Target, the DUF7041 domain-containing protein from Araneus ventricosus: MDKEIKTEFEISRVAFRPPPFSEHDPDIWFAHIESQFSGAGISEDSTKYHALVSALDSRILSQARDIVLAPPRDDAYTALKERIISLFSQSENA

Starting minibinder: SLKEEYEEKKKLAEEYKDSEDVKFAFYVLKSTYYSWEKGGGGSFILEQMVLNQIRKFLKEVEQQ

Predicted complex (target, then binder):
């Protein structure tokens, strides 16, 4: 007889749910996601990194495949963020 | 359990070793799962991320 331990009043206010990546406004998108990090208490680099990876489509991630397959031991979030921004910031005239 | 879900997806990924897209999607899932497991499995936020990566992995498999 298993019990429903995750009841309907569980703390869902802390959920991390970033919007789909915005290729046209990556700076604003990152500001949004980083605000959610603060609200959710996400401060550890590895947690931020996996949150970012979770929020990106495989098409976008494959353009940073080298980082994803061999993330830096430290500052993996920053490395991926800067790669993503670099990939899309040059397209503001597209 | 999340461990059981992960193990099922790991086994499924072995059937698609010729697909770079499936392999990449599984690698991302695996990385996220290990981060959740390494922290003792109590992180609600990492749990949500693993579930999201499972969904993305399955979507990639479906497209094969």
């Amino acid at each position: 007889m298993d019990k429903e331990i995750k009841t309907e009043f569980e703390i869902s206010r802390v959920a991390f749910r970033p919007p789909p990546f915005s290729e046209h406004d990556p700076d604003i998108w990152f500001a949004h996601i980083e605000s959610q990090f603060s609200g959710a208490g996400i401060s550890e680099d590895s947690t931020k990194y996996h949150a970012l990876v979770s929020a990106l489509d495989s098409r976008i991630l494959s353009q940073a495949r080298d980082i994803v397959l061999a993330p830096p031991r430290d500052d993996a979030y920053t490395a991926l963020k800067e790669r993503i921004i670099s990939l899309f910031s040059q397209s503001e005239n597209a | 359990s999340l461990k059981e879900e992960y193990e099922e997806k790991k086994k499924l990924a072995e059937e698609y070793k010729d697909s770079e897209d499936v392999k990449f999607a599984f690698y991302v899932l695996k990385s996220t799962y290990y981060s959740w497991e390494k922290g003792g499995g109590g992180s609600f936020i990492l749990e949500q991320m693993v579930l999201n990566q499972i969904r993305k992995f399955l979507k990639e498999v479906e497209q094969q």

All structures and binding outcomes here are computed predictions, and none has been measured.

## Mutant 1

Is Tyr27Met/Val28Met/Ser31His, in the binder's second helix, likely to hurt the interaction? Yes, it is predicted to hurt, so the starting design remains the baseline.

Binder Tyr27 rests against target Leu69 and hydrogen-bonds to its backbone, while the binder's Val28 and Ser31 only graze the surface. Methionine lacks tyrosine's hydrogen-bonding group, which may matter, but the mutant cannot be placed reliably on the target, so the cause stays open.

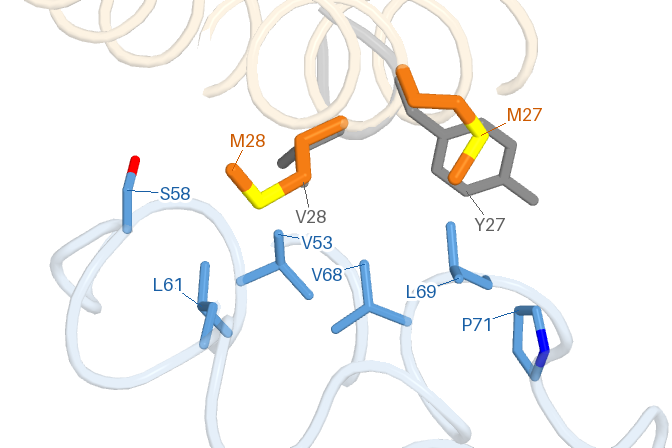
Val28Met and Tyr27Met, with old side chains in gray and new in orange, near target Val53, Val68 and Leu69 in blue. Throughout, dashed lines are the polar contacts of just the one model drawn; the text goes by what most predictions agree on, which may be fewer bonds.

## Mutant 2

Does Tyr27His/Val28Ile weaken the interaction? No, the predicted interaction tightens, and this mutant becomes the baseline.

Binder His27 keeps the hydrogen bond to the backbone of target Leu69, adds another to that of target Val68, and lies against both residues. Binder Ile28, slightly larger than valine, turns a glancing touch on target Val68 into proper packing. Either mutation, or both, could improve the fit to this hydrophobic patch.

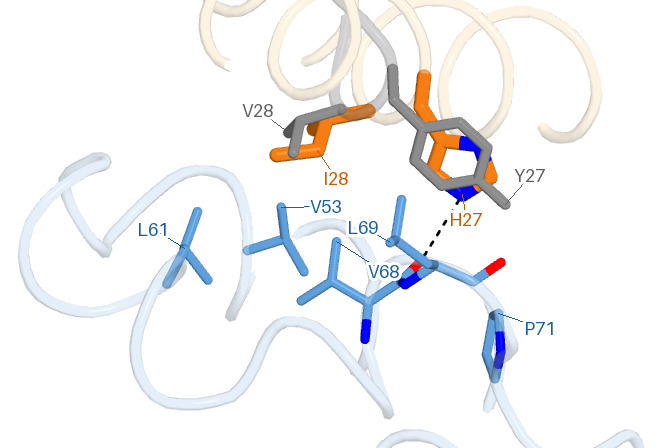
Tyr27His and Val28Ile with target Val53, Leu61, Val68 and Leu69.

## Mutant 3

What does Met49Leu do to the interaction? It tightens it greatly in the prediction, and Leu49 joins the baseline.

From the binder's third helix, Met49 reaches target Phe16, His50, Ala51 and Ser54. Leucine keeps only His50 and Ala51, so the contacts alone do not explain the gain. A shorter, branched side chain may fit this spot more neatly and give up less freedom on binding.

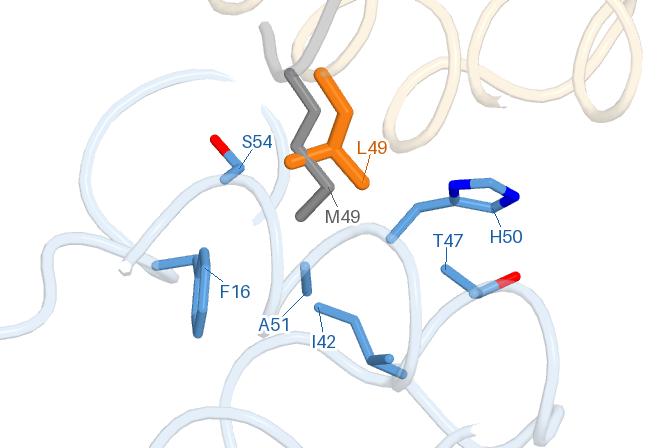
Met49Leu with target Phe16, His50, Ala51 and Ser54.

## Mutant 4

Is the Asn52Thr/Gln53Arg/Lys56Met mutant going to bind worse? Yes, it is predicted to bind far worse, and the baseline stands.

Binder Asn52 hydrogen-bonds to target Ser54, and binder Lys56 to the backbone of target Ser54 and Leu56. Their replacements merely brush the surface. Binder Arg53 gains a hydrogen bond to the backbone of target Val53 and leans on target Ser54, but this apparently cannot offset the lost polar contacts.

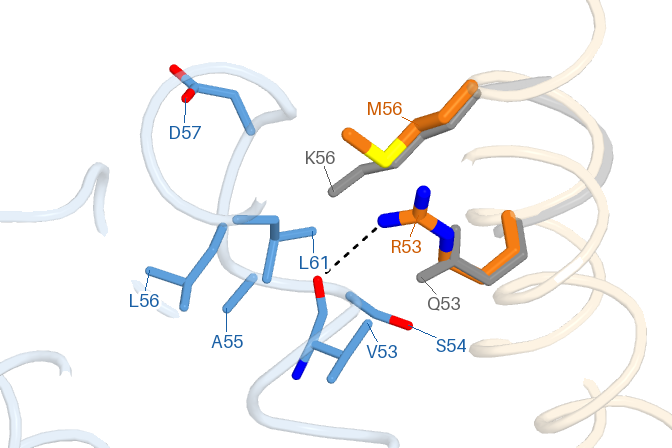
Gln53Arg and Lys56Met with target Val53, Ser54, Leu56 and Asp57.

## Mutant 5

Does Leu51Arg/Asn52Thr/Gln63Ala bind less well than the baseline? No, it is expected to bind better, and all three mutations carry forward.

Binder position 52 trades its hydrogen bond to target Ser54 for packing against target Thr7, while binder positions 51 and 63 make no lasting contact before or after. Elsewhere, binder Ile28 meets target Val53, binder Gln48 meets target Phe9, and binder Ser35 hydrogen-bonds to target His50, although binder Lys56 lets go of target Leu56. The gain may come from this broader fit.

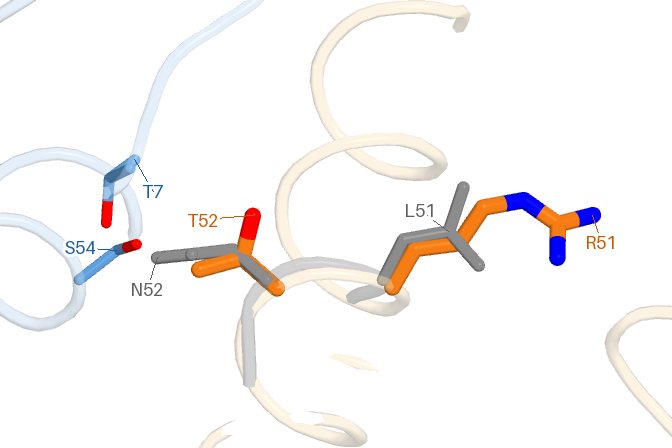
Asn52Thr and Leu51Arg with target Thr7 and Ser54.

## Mutant 6

Does Phe24Leu/Thr52Tyr give the target a stronger partner? No, the prediction is a much weaker one, and neither mutation is kept.

Binder Phe24, in the second helix, spreads its ring over target Leu61, Ser62, Arg65, Val68 and Leu69, a patch the smaller leucine scarcely reaches. Binder Tyr52 sits against target Phe9 and Ser54 instead of Thr7, and binder Lys56 loses target Ile5 and Ser54. Too little bulk at one site and too much at the other may both contribute.

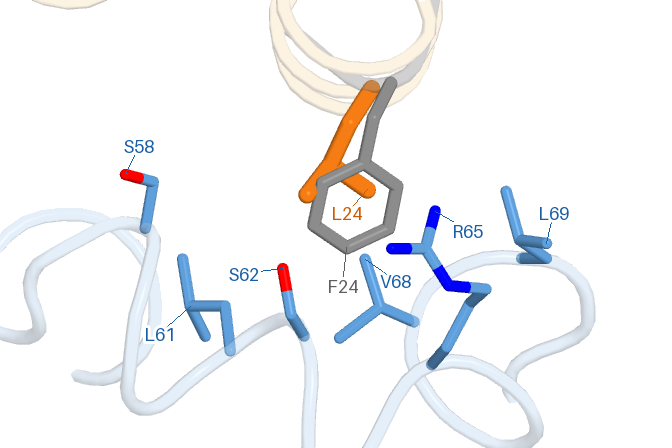
Phe24Leu with target Leu61, Ser62, Arg65, Val68 and Leu69.

## Mutant 7

Is Phe24Trp/Leu46Gln/Lys59Val likely to hurt the interaction? Yes, it is predicted to hurt badly, leaving the baseline unchanged.

Binder Trp24 covers most of phenylalanine's patch but misses target Ser62, and the salt bridge from binder Glu20 to target Arg65 disappears. Binder Gln46 hydrogen-bonds to target Thr47 but gives up leucine's contact with target His50. Binder Val59 loses the long lysine's reach to target Lys3 and Ile5. The losses are too widespread to blame on one mutation.

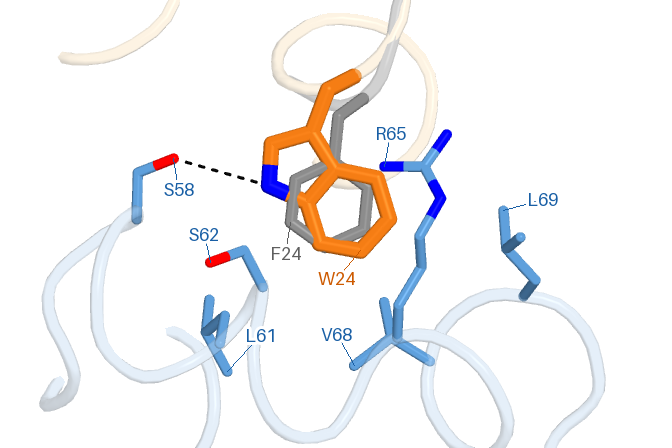
Phe24Trp with target Leu61, Ser62, Arg65, Val68 and Leu69.

## Mutant 8

Does Arg55Gln weaken the interaction? No, the modelled interaction is essentially unaffected, and the baseline keeps Arg55.

Binder Arg55 only skims target Ile5 and Lys6, whereas glutamine settles against Ile5. Removing the charge and gaining this contact make little net difference, which suggests a peripheral position.

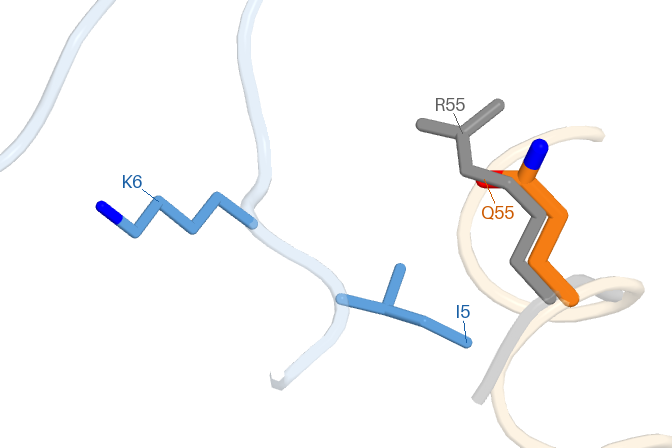
Arg55Gln with target Ile5 and Lys6.

## Mutant 9

What does Phe24Tyr/Ser35Ala/Leu46Ser do to the interaction? It is predicted to loosen it sharply, and the mutant is set aside.

Binder Tyr24 retains most of the ring's packing and hydrogen-bonds to the backbone of target Ser62. However, binder Ala35 lacks the hydroxyl that bonds to target His50, and the small binder Ser46 loses target Thr47 and His50. The binder shifts, and its Thr32 also leaves target His50. A poorer fit there plausibly outweighs a new salt bridge from binder Asp21 to target Arg65.

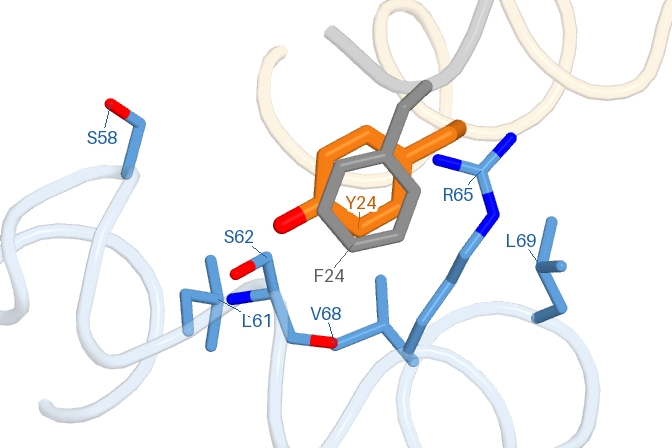
Phe24Tyr with target Leu61, Ser62, Arg65, Val68 and Leu69.

## Mutant 10

Is the Leu49Gln/Lys56Met mutant going to bind worse? Yes, its computed binding is far worse, so the baseline holds.

Binder Leu49 nestles among target Phe9, His50 and Ala51. Polar glutamine abandons them for a hydrogen bond to the backbone of target Ser54. Binder Met56 cannot form lysine's bond to that same backbone and also loses target Ile5, and the binder moves. Both sites appear to receive unsuitable chemistry.

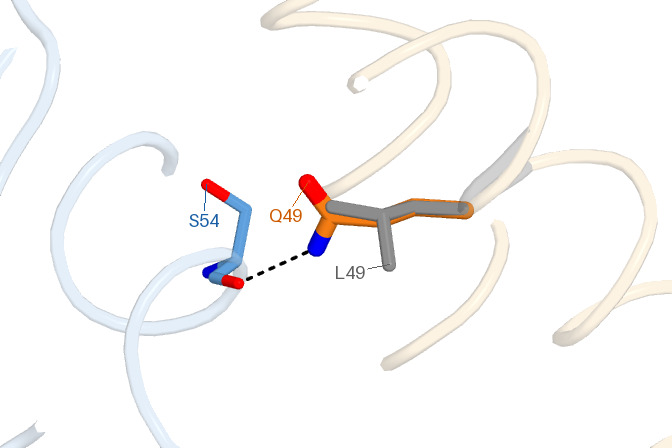
Leu49Gln near target Ser54, with the old binder laid onto the new pose.

## Mutant 11

Does Thr32Leu/Thr52Tyr bind less well than the baseline? Yes, it is predicted to bind less well and is not carried forward.

Binder Leu32 touches target His50, as threonine does. Binder Tyr52 exchanges target Thr7 for Ser54, the pose shifts, and binder Phe44 and Ile45 lose contacts on the target strand bearing Phe9 and Ile11. As in mutant 6, tyrosine may be too bulky here, though neither mutant tests it alone.

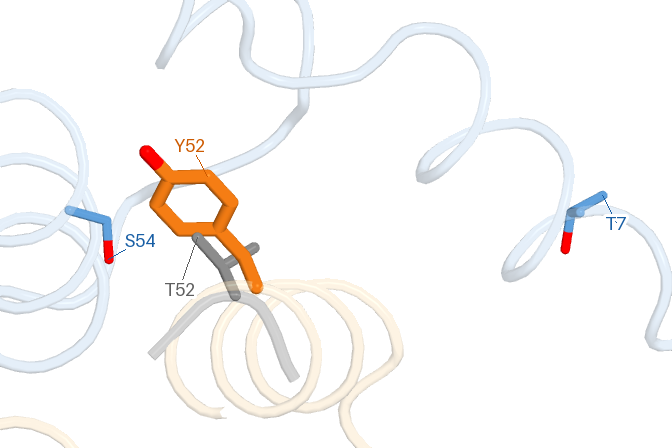
Thr52Tyr with target Thr7 and Ser54.

## Mutant 12

Does Ile45Val give the target a stronger partner? No, the prediction is an equivalent one, and Ile45 stays.

Binder Ile45, in the third helix, touches target Phe9, Ile11, Ile42 and Thr47, while the shorter valine keeps only Ile42. The contacts would suggest a penalty, yet the position seems to tolerate a smaller branched hydrophobic side chain.

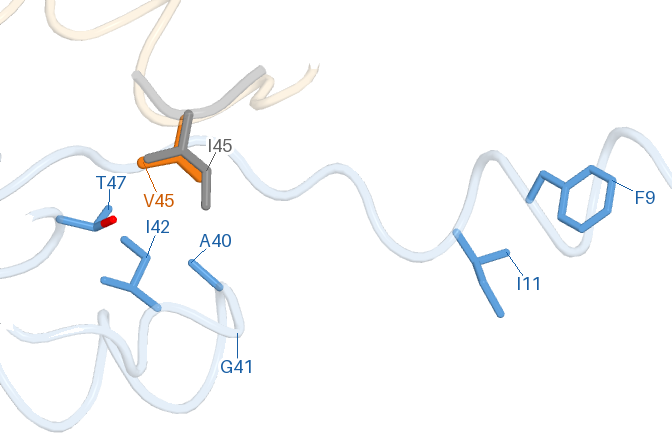
Ile45Val with target Phe9, Ile11, Ile42 and Thr47.

## Mutant 13

Is Ile45Tyr/Arg55Asp likely to hurt the interaction? Yes, it is expected to hurt, and the baseline remains.

The binder adopts a different pose, with its Tyr45 against target Arg17 and Pro18, away from isoleucine's partners. Binder Asp55 loses arginine's faint touch on target Ile5 and Lys6. The ring may not fit the original site, although the charge reversal could also contribute.

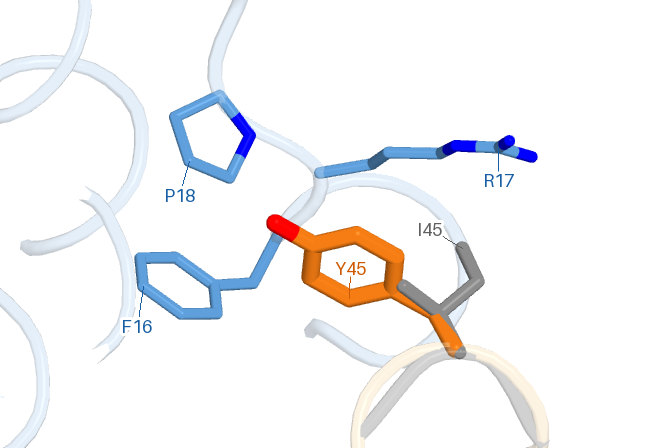
Ile45Tyr near target Phe16, Arg17 and Pro18, with the old binder laid onto the new pose.

## Mutant 14

Does Leu46His/Leu49Phe weaken the interaction? Yes, the modelled interaction weakens, so both leucines stay.

Binder His46 hydrogen-bonds to target Thr47 but loses target His50, and binder Phe49 reaches target Phe16 in place of Phe9. The binder shifts, and its Thr32 and Ser35 lose their packing and hydrogen bond, respectively, with target His50. The new rings may crowd a surface that leucines fit well.

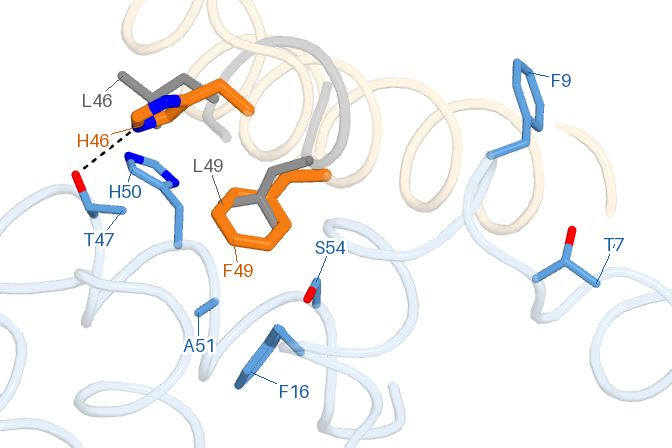
Leu49Phe and Leu46His with target Phe9, Phe16, Thr47, His50 and Ala51.

## Mutant 15

What does Phe24Met/Leu46Ile/Leu49Phe do to the interaction? It loosens it greatly in the prediction, and nothing is kept.

Binder Met24 misses target Ser62 and Leu69, binder Ile46 loses target His50, and binder Phe49 again swaps target Phe9 for Phe16. In the shifted pose, binder Ser35 no longer hydrogen-bonds to target His50. All three replacements are hydrophobic, so shape probably matters as well as greasiness.

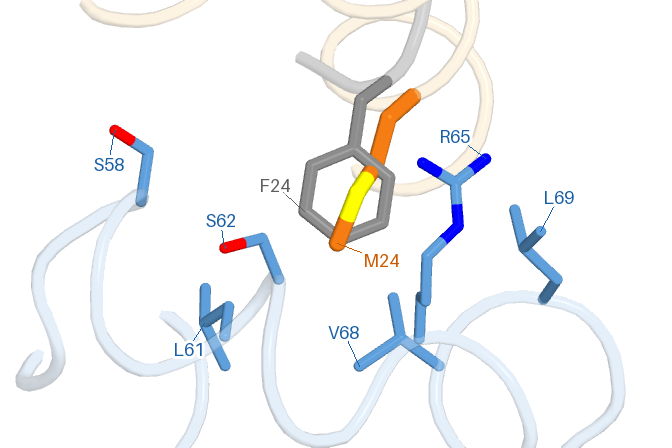
Phe24Met with target Leu61, Ser62, Arg65, Val68 and Leu69.

## Mutant 16

Is the Gln48Glu mutant going to bind worse? No, it is predicted to bind about equally, and the baseline keeps Gln48.

Binder Gln48 lies against target Phe9, whereas the charged glutamate finds no stable partner. Binder Ile45, Thr52 and Lys56 also lose their packing against target Ile11, Thr7 and Ile5, respectively. The unchanged outcome suggests that these contacts contribute little.

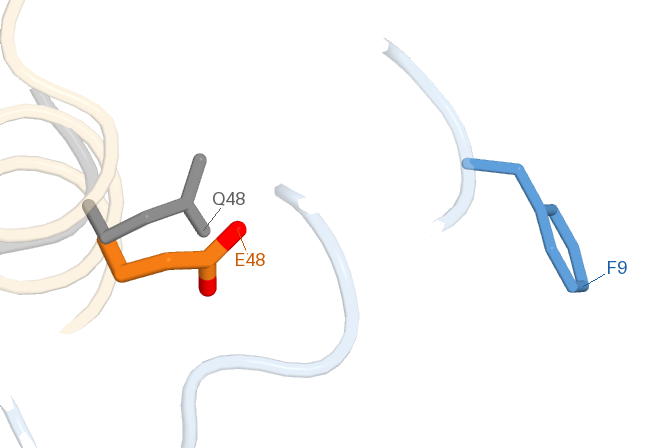
Gln48Glu with target Phe9.

## Mutant 17

Does His27Val/Gln48Leu/Arg55Leu bind less well than the baseline? Yes, it is expected to bind far less well and is dropped.

Binder Val27 still touches target Leu69 but loses histidine's packing and backbone hydrogen bond with target Val68. Neither new leucine engages the target, and in the shifted pose binder Ile45 leaves target Phe9, Ile11 and Thr47. His27Val is a plausible culprit, since binder positions 48 and 55 tolerate other single mutations, but it is not isolated here.

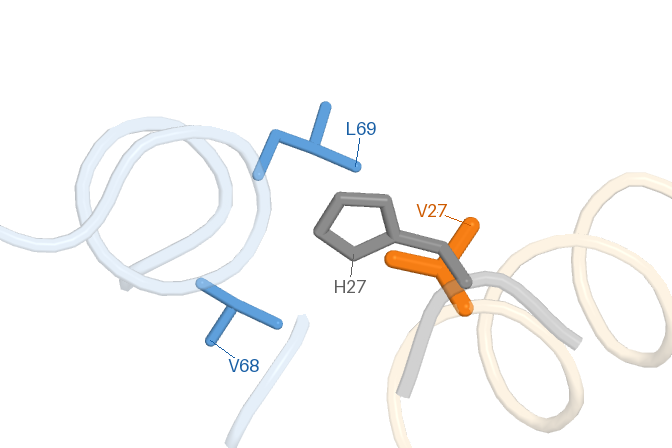
His27Val with target Val68 and Leu69.

## What this target wants

The best design is mutant 5, which carries Tyr27His/Val28Ile/Met49Leu/Leu51Arg/Asn52Thr/Gln63Ala relative to the start. It is predicted to bind far better than the starting design, with a confidently modelled interface.

Final sequence: SLKEEYEEKKKLAEEYKDSEDVKFAFHILKSTYYSWEKGGGGSFILEQLVRTQIRKFLKEVEAQ

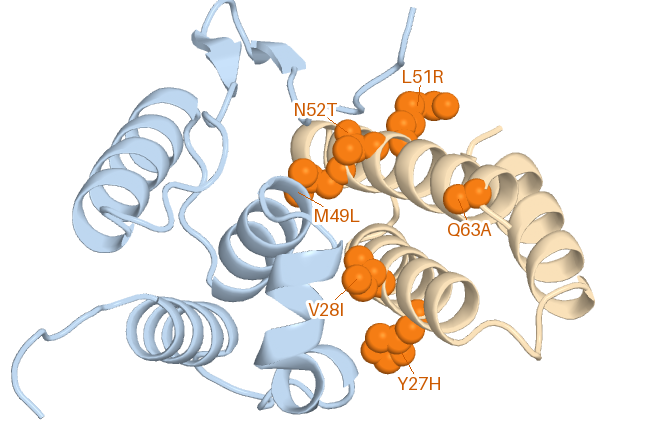
The whole final complex, with the target in pale blue, the binder in pale orange and side chains that differ from the start as orange spheres.

On the binder's second helix, the predictions favor phenylalanine at 24 to cover the target helix from Leu61 to Leu69, histidine at 27 to bond with the backbone of target Val68, and isoleucine at 28 against target Val53 and Val68. Small hydroxyl-bearing residues at binder positions 32 and 35 appear to suit target His50.

On the third helix, they favor leucines at 46 and 49 around target Thr47, His50 and Ala51, with Met49Leu the only gain traced to a single mutation. They also favor isoleucine or valine at binder position 45, a compact residue such as threonine at 52, and lysine at 56 to reach the backbone of target Ser54. Binder positions 48 and 55 each tolerate a polar substitution.

The predictions disfavor mutants that replace binder Phe24, put rings at 45, 46, 49 or 52, make 46 or 49 polar, or remove hydrogen bonding at 27, 35 or 56. These warnings all come from combined mutations, so each position's share is uncertain.